Q: The target is the TapY2 family type IVa secretion system protein from Shewanella, possibly just one domain of it.

Target sequence: MKLLPLFIVGLTFSITAYGDELPITYKCFIETQHGADIANFSWLENDLVKEQAAILTQDVSTMTGKRGVVRHIDECVKLDQKFKSKIANKIDQEITQ

Starting minibinder sequence: SPKNRRIMKALAPMFKALGKLISKIIDLAENNGGDPEAIEEIKDLESRAKQVIELIQIEAAKL

Here is the predicted structure of the unmutated complex.
């Protein structure tokens, strides 16, 4: 019957997932050519600092739907955390509504 | 040495990002250095490069 091959594939998939590090979603308060904005990234926690360096060379998609050049990174926090900046938290609150 | 290899693995991508920003600054200065729009872009790239240097310092302090 056809179910046995699907069962074997499911088991091997589970085994290969064992031991993988899971990325964390960060939200970053940034300056762009269009003004202050928030962008989300999925990074390994140990890579946080070097991933911030990488995005300073790139265009990114922001939460307001615009593409922006990352001119400055104010702070990156985990998705469930608040920024230190009141302006950042205000923008974040408006997006998540 | 294993320590030097670890340091190079951690910092190499950050120095690559810095190099990209510096290369853009040099290109603009050589080709468009007197143009006001290019001057503003160079200032922007310099600011981003300074922040990459700060991030390199943070990462290096962990090693």
């Amino acid at each position: 019957m056809k179910l046995l091959p699907l069962f074997i594939v499911g088991l091997t998939f589970s085994i290969t997932a064992y031991g993988d590090e899971l990325p964390i979603t960060y939200k970053c308060f940034i300056e762009t050519q269009h003004g202050a904005d928030i962008a989300n990234f999925s990074w390994l926690e140990n890579d946080l600092v070097k991933e911030q360096a990488a995005i300073l060379t790139q265009d990114v998609s922001t939460m307001t739907g615009k593409r922006g050049v990352v001119r400055h990174i104010d702070e990156c926090v985990k998705l469930d955390q608040k920024f230190k900046s009141k302006i950042a938290n205000k923008i974040d609150q408006e997006i998540t509504q | 040495s294993p320590k030097n290899r670890r340091i190079m693995k951690a910092l190499a991508p950050m120095f690559k990002a810095l190099g990209k920003l510096i290369s853009k600054i040099i290109d603009l200065a050589e080709n468009n250095g007197g143009d006001p729009e290019a001057i503003e872009e160079i200032k922007d790239l310099e600011s981003r490069a300074k922040q990459v240097i700060e991030l390199i310092q943070i990462e290096a302090a962990k090693l």

A: All structures and binding effects here are computational predictions, with no experimental measurements behind them.

Q: What does L21Q do to the binder?

A: It is predicted to weaken binding greatly. L21, on the binder's first helix, rests against target T57, and with glutamine no reliable binding mode emerges. The site may need leucine's nonpolar surface. The starting design remains the current lead.

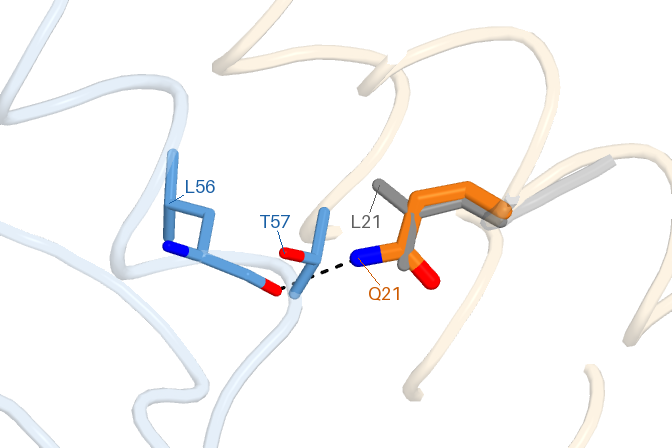
Binder mutation L21Q near target L56 and T57, with the old side chain gray, the new one orange and target residues blue. Only one of the repeated predictions is pictured each time, with dashes for its possible hydrogen bonds; the text counts only contacts that most of the models share.

Q: What about A10G, earlier in that helix?

A: It ranks higher and becomes the current lead. Alanine and glycine both only graze target K50, so the contacts don't explain the gain.

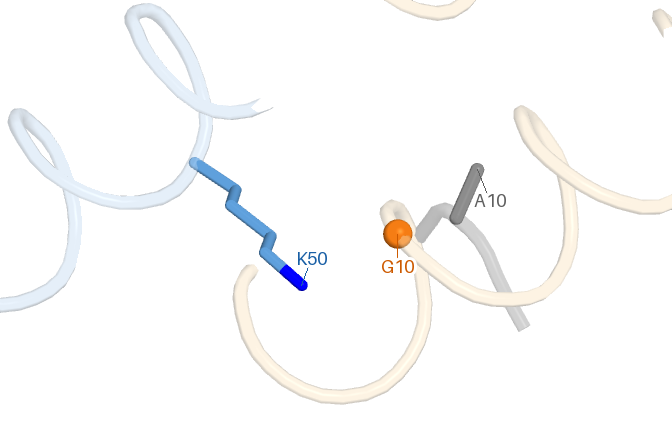
Binder mutation A10G beside target K50.

Q: How does L21Y+Q51K fare?

A: The pair is computed to be very unfavorable, with no dependable pose. Besides replacing the leucine at target T57, it removes the second helix's Q51, which lies against target L56, H72 and I73 and hydrogen-bonds to H72 and the I73 backbone. Lysine cannot accept hydrogen bonds as an amide can, but either mutation could be responsible.

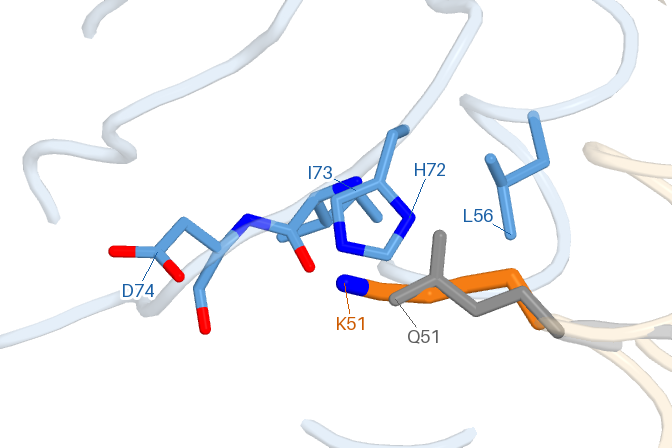
Binder mutation Q51K overlaid on the earlier pose, with target L56, H72, I73 and D74.

Q: And R6N+L21N?

A: This step ranks far lower, and the binder's placement becomes uncertain. Binder R6 only brushes target N46, so suspicion falls on the polar replacement for L21, echoing L21Q, though the mutations aren't separated here.

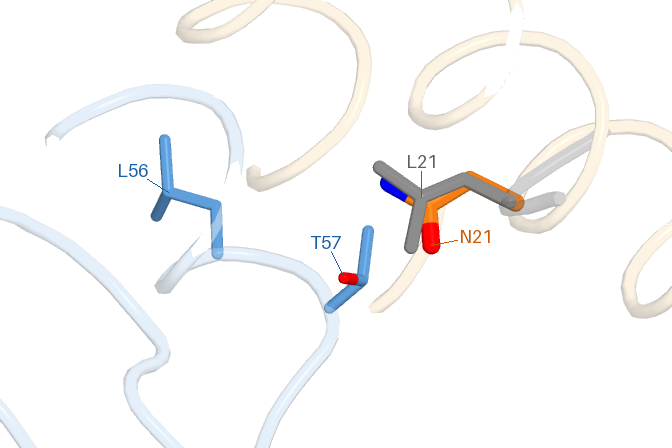
Binder mutation L21N near target L56 and T57.

Q: What happens with A17N+S47K?

A: It is predicted to be harmless but no real improvement, so it isn't kept. On the first helix, N17 settles against target T57, which alanine hardly reached. On the second, S47 skimmed target R71, while K47 meets target H72 and forms a salt bridge with target E31. Added contacts don't guarantee a better design.

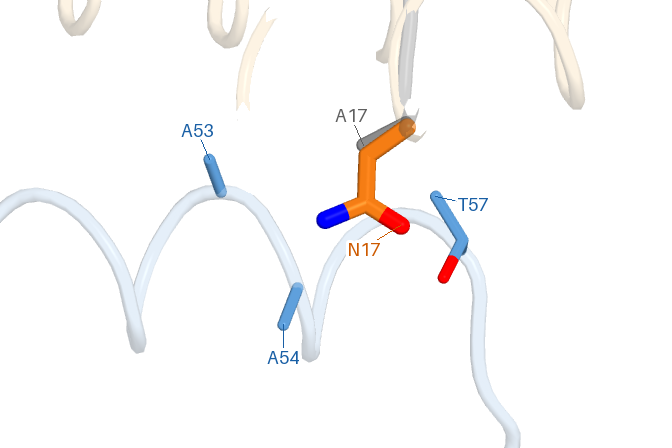
Binder mutation A17N with target A53, A54 and T57.

Q: What does A17L do by itself?

A: It is predicted to destabilize the complex. Leucine fills in against target A53, A54 and T57, and binder R6 gains a salt bridge with target D47. However, binder R48 loses its hydrogen bond to the target V70 backbone. The extra nonpolar bulk may nudge the binder out of its preferred seat.

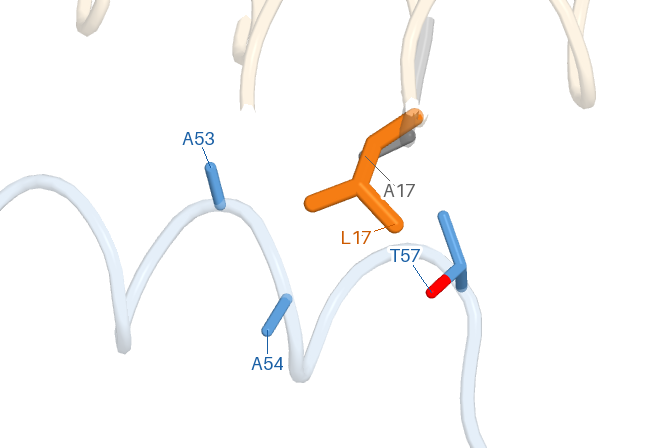
Binder mutation A17L with target A53, A54 and T57.

Q: How about M14E+L55S, one mutation in each helix?

A: Together they are predicted to be very harmful, leaving no trustworthy pose. Binder M14 covers target V49, K50 and A53, and binder L55 covers target V49, Q52 and A53. A charged residue and a small polar one probably cannot shield this shared hydrophobic patch, though their separate effects are unknown.

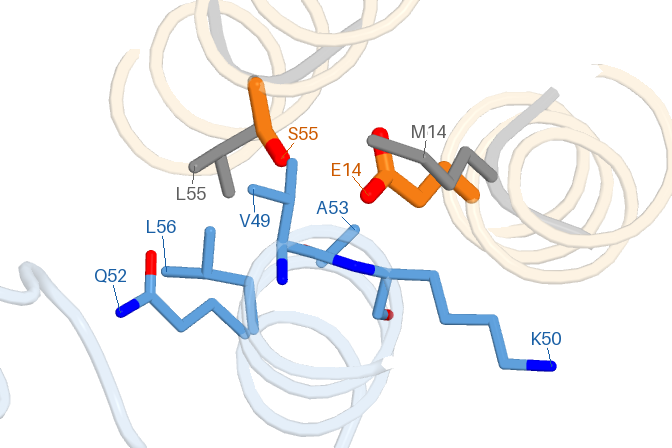
Binder mutations M14E and L55S overlaid on the earlier pose, with target V49, K50, Q52, A53 and L56.

Q: What comes of L21F+R48Y?

A: The variant ranks much lower and has no convincing docked position. Binder R48, on the second helix, lies along target L56 and R71 and hydrogen-bonds to the backbone of target L56 and V70. Tyrosine is unlikely to reproduce that network, and phenylalanine may fit poorly where L21 meets target T57.

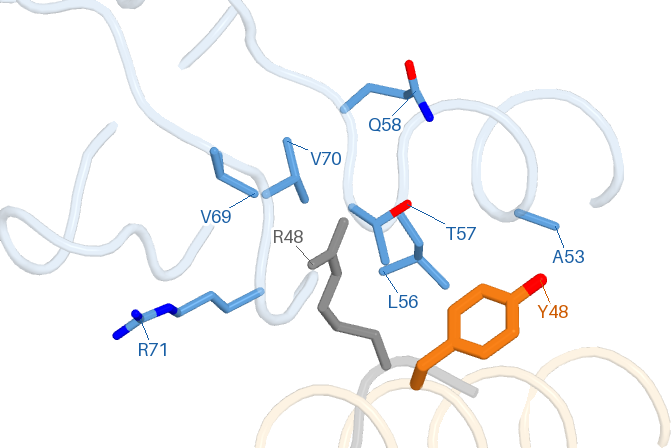
Binder mutation R48Y with target L56, T57, V69, V70 and R71.

Q: And L55I?

A: It is computed to be strongly unfavorable. Isoleucine keeps leucine's contacts with target Q52 and A53 but loses target V49, and new contacts from binder P13 and R48 don't compensate. The two side chains are isomers, so shape seems to matter: isoleucine branches closer to the backbone.

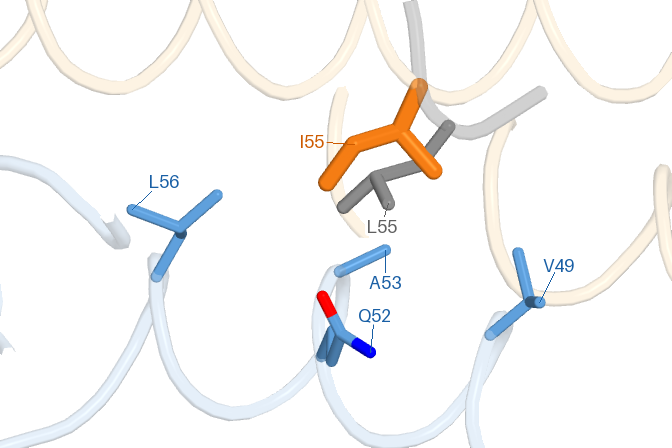
Binder mutation L55I with target V49, Q52, A53 and L56.

Q: What is the effect of L21T?

A: Binding is predicted to weaken sharply. The shorter threonine scarcely reaches target T57, and binder R48 loses its bond to the target V70 backbone. As with glutamine, a good nonpolar fit appears to be missing.

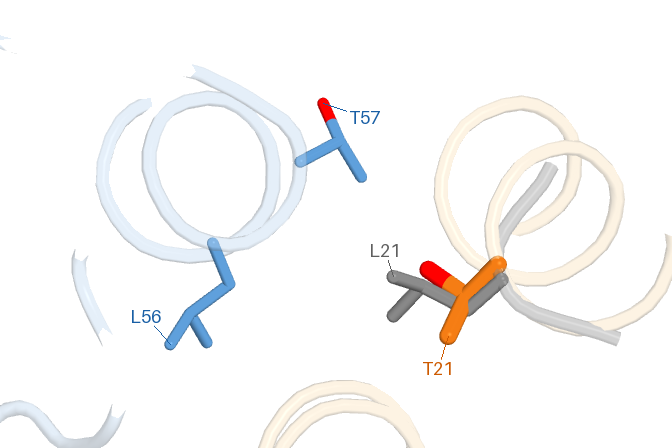
Binder mutation L21T near target L56 and T57.

Q: What about V52Y, on the second helix?

A: It is predicted to destabilize the complex severely. Valine nestles against target A53 and L56, and tyrosine reaches target T57 as well. But binder M14 loses target V49 and A53, and binder R48 loses its bond to target V70. The ring may wedge the surfaces apart.

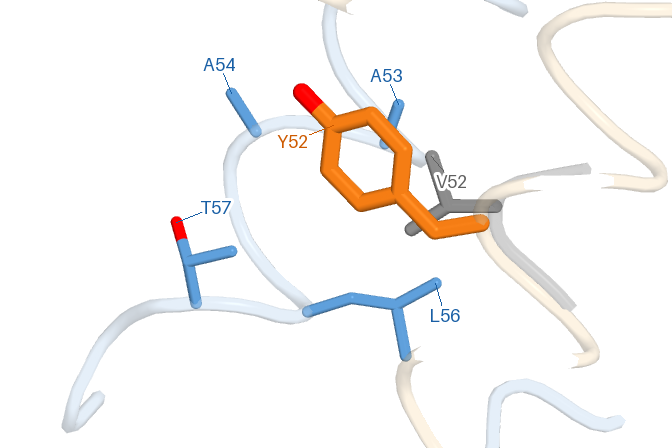
Binder mutation V52Y with target A53, A54, L56 and T57.

Q: How does R48F+L55V do?

A: It ranks far lower, with no credible pose. Phenylalanine's ring cannot make arginine's hydrogen bonds to the target backbone, and valine is shorter than the leucine that reached target V49. Both losses could contribute.

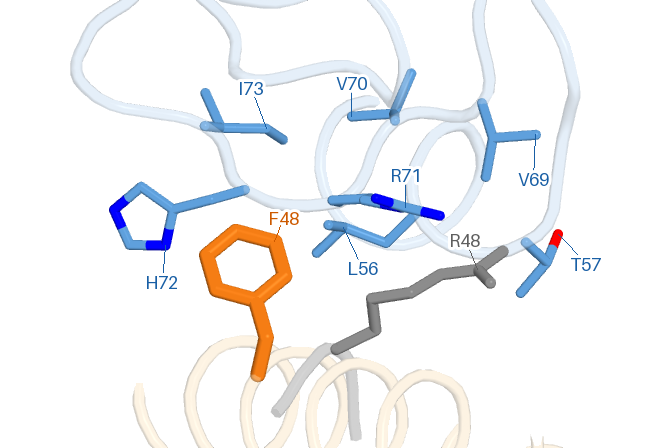
Binder mutation R48F overlaid on the earlier pose, with target L56, V70, R71 and their neighbors.

Q: And A17M+R48M?

A: This pair is computed to be unfavorable. Binder M17 only skims the target helix around A53 and T57. Binder M48 touches target T57 and R71 but lacks arginine's hydrogen bonds, while binder V52 loses target A53 and L56. A long flexible chain may not be enough at position 48, although M17 could share the blame.

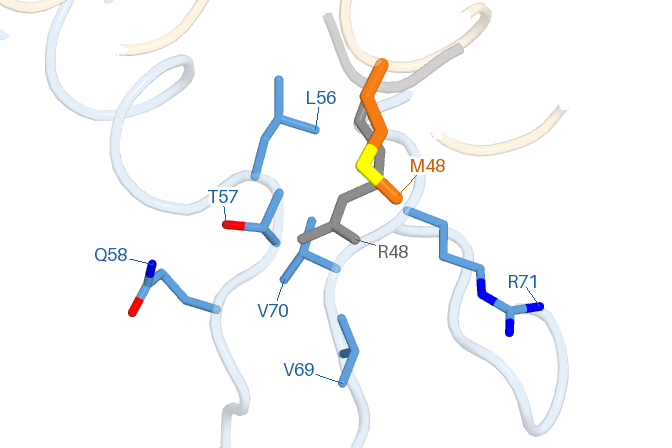
Binder mutation R48M with target L56, T57, V70 and R71.

Q: What does E59K do, near the end of the second helix?

A: It is predicted to be harmful. Glutamate grazes target V49, and lysine grazes target N46 and V49. The charge reversal may matter, but these faint contacts offer no clear explanation.

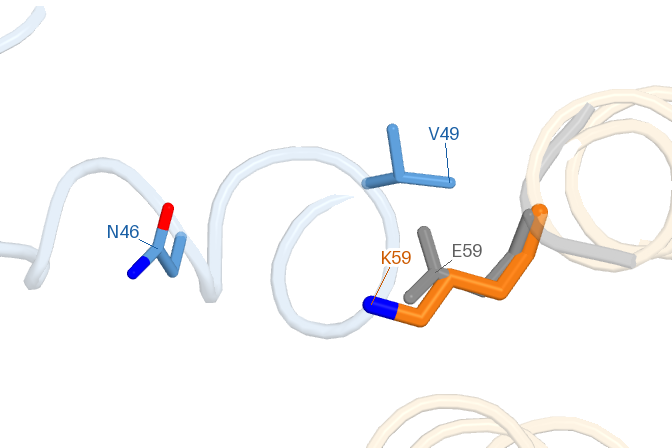
Binder mutation E59K with target N46 and V49.

Q: What about A17D+D44S?

A: It is predicted to strengthen binding and becomes the current lead, with G10 retained. Binder D17 now rests on target T57, and binder R48 gains contact with target V70. On the second helix, S44 gives up aspartate's salt bridge with target R71, so that bridge appears dispensable. Neither mutation can be credited alone.

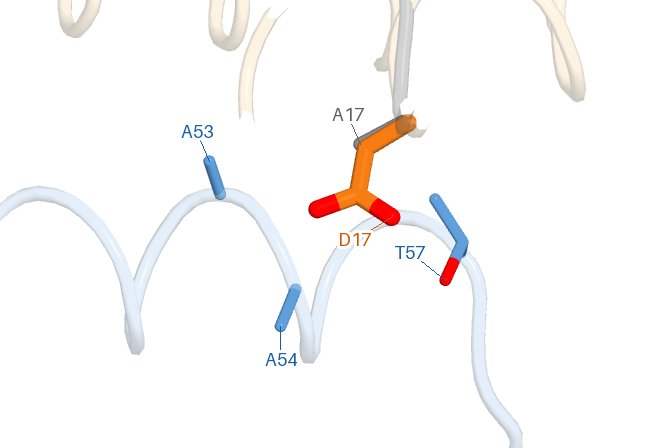
Binder mutation A17D with target A53, A54 and T57.

Q: How does S44D+E59Y turn out?

A: It ranks much lower, and no reliable pose is found. It restores the aspartate beside target R71 and puts a bulky ring near target V49. Earlier leads accommodated D44, which makes tyrosine the likelier cause, though D44 might also conflict with the newly added D17.

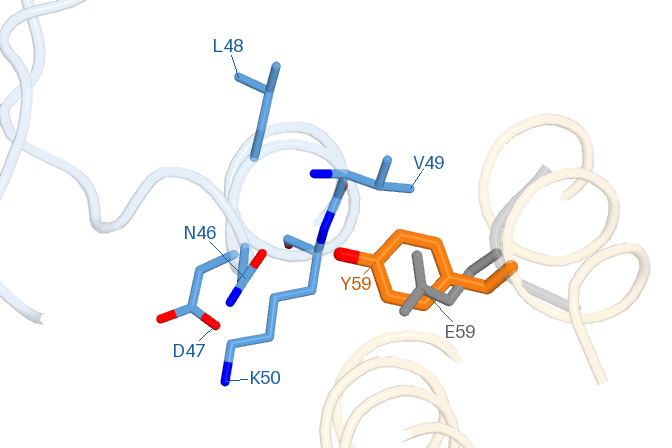
Binder mutation E59Y overlaid on the earlier pose, with target N46 through K50.

Q: And P13E+K24R, both on the first helix?

A: The pair is predicted to be helpful and becomes the current lead. Glutamate keeps proline's contact with target K50 and adds a salt bridge, and removing proline may also steady the helix. Binder K24 brushed target T57, whereas R24 makes no lasting contact. E13 is the more plausible contributor, but it isn't isolated.

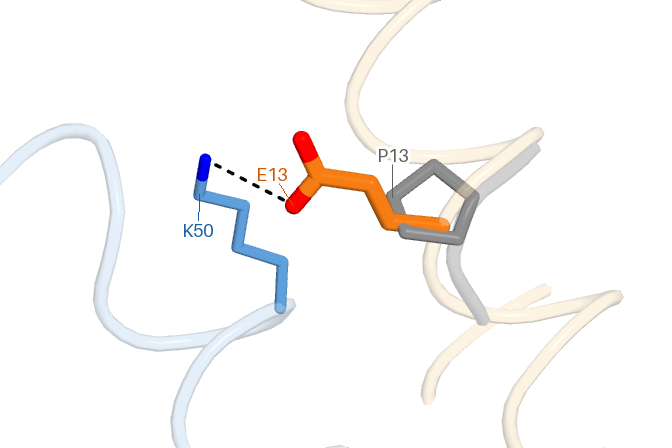
Binder mutation P13E beside target K50.

Q: What happens with S44M+Q51M?

A: It is predicted to weaken binding substantially, and isn't kept. In the current lead, S44 touches target R71 and Q51 hydrogen-bonds to target H72 and I73. Neither methionine holds a stable contact, the binder moves, and its M14 and R48 lose contact with target V49 and V70, respectively. Losing glutamine's hydrogen bonds is a likely reason, though M44 may contribute.

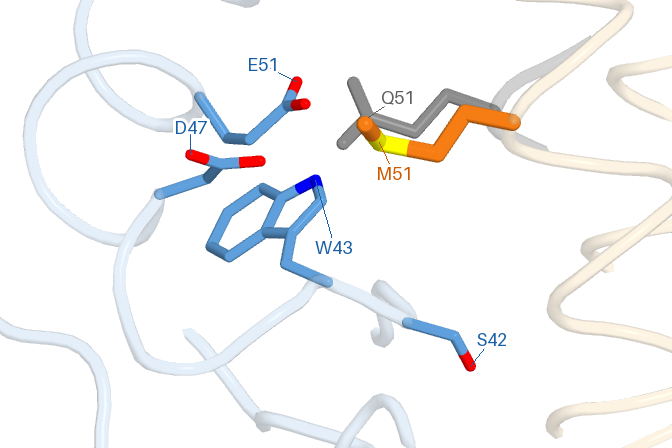
Binder mutation Q51M in an overlay of the two designs, with target S42, W43, D47 and E51.

Q: Which design is best overall?

A: The one carrying A10G+P13E+A17D+K24R+D44S. It ranks far higher than the start, and its interface is predicted with confidence.

Final sequence: SPKNRRIMKGLAEMFKDLGKLISRIIDLAENNGGDPEAIEEIKSLESRAKQVIELIQIEAAKL

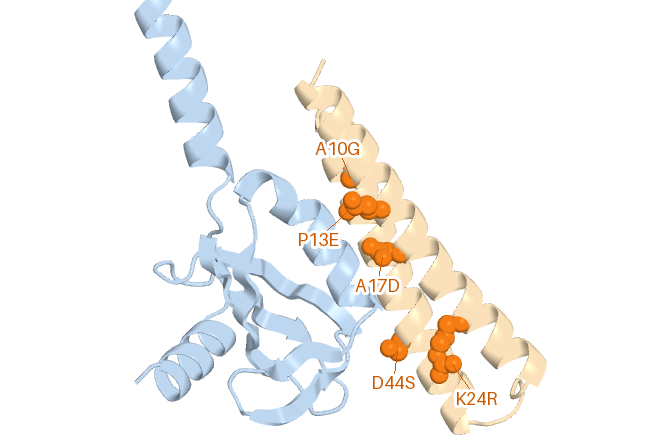
The final complex, with the target pale blue, the binder pale orange and side chains that differ from the start as orange spheres.

Q: What does this target want from a binder?

A: The predictions favor closely fitted nonpolar side chains along the target helix from V49 to T57, supplied by binder M14, L21, V52, L55 and I58. Single mutations support leucine at 21 and 55 and a compact residue at 52. M14 changed only in a pair, and I58 was never varied.

Beside that patch, they favor hydrogen-bonding side chains: binder R48 for the backbone of target L56 and V70, and binder Q51 for target H72 and I73. Every variant replacing either ranks lower, though each carries another mutation too. At the rim, the best binder has an acidic E13 facing target K50, a short polar D17 at target T57, a small S44 by target R71, and G10.

The predictions argue against polar replacements for L21, isoleucine at 55, a large ring at 52, bulky nonpolar residues at 17 and lysine at 59. Added contacts tend not to pay when they disturb those already holding the interface together.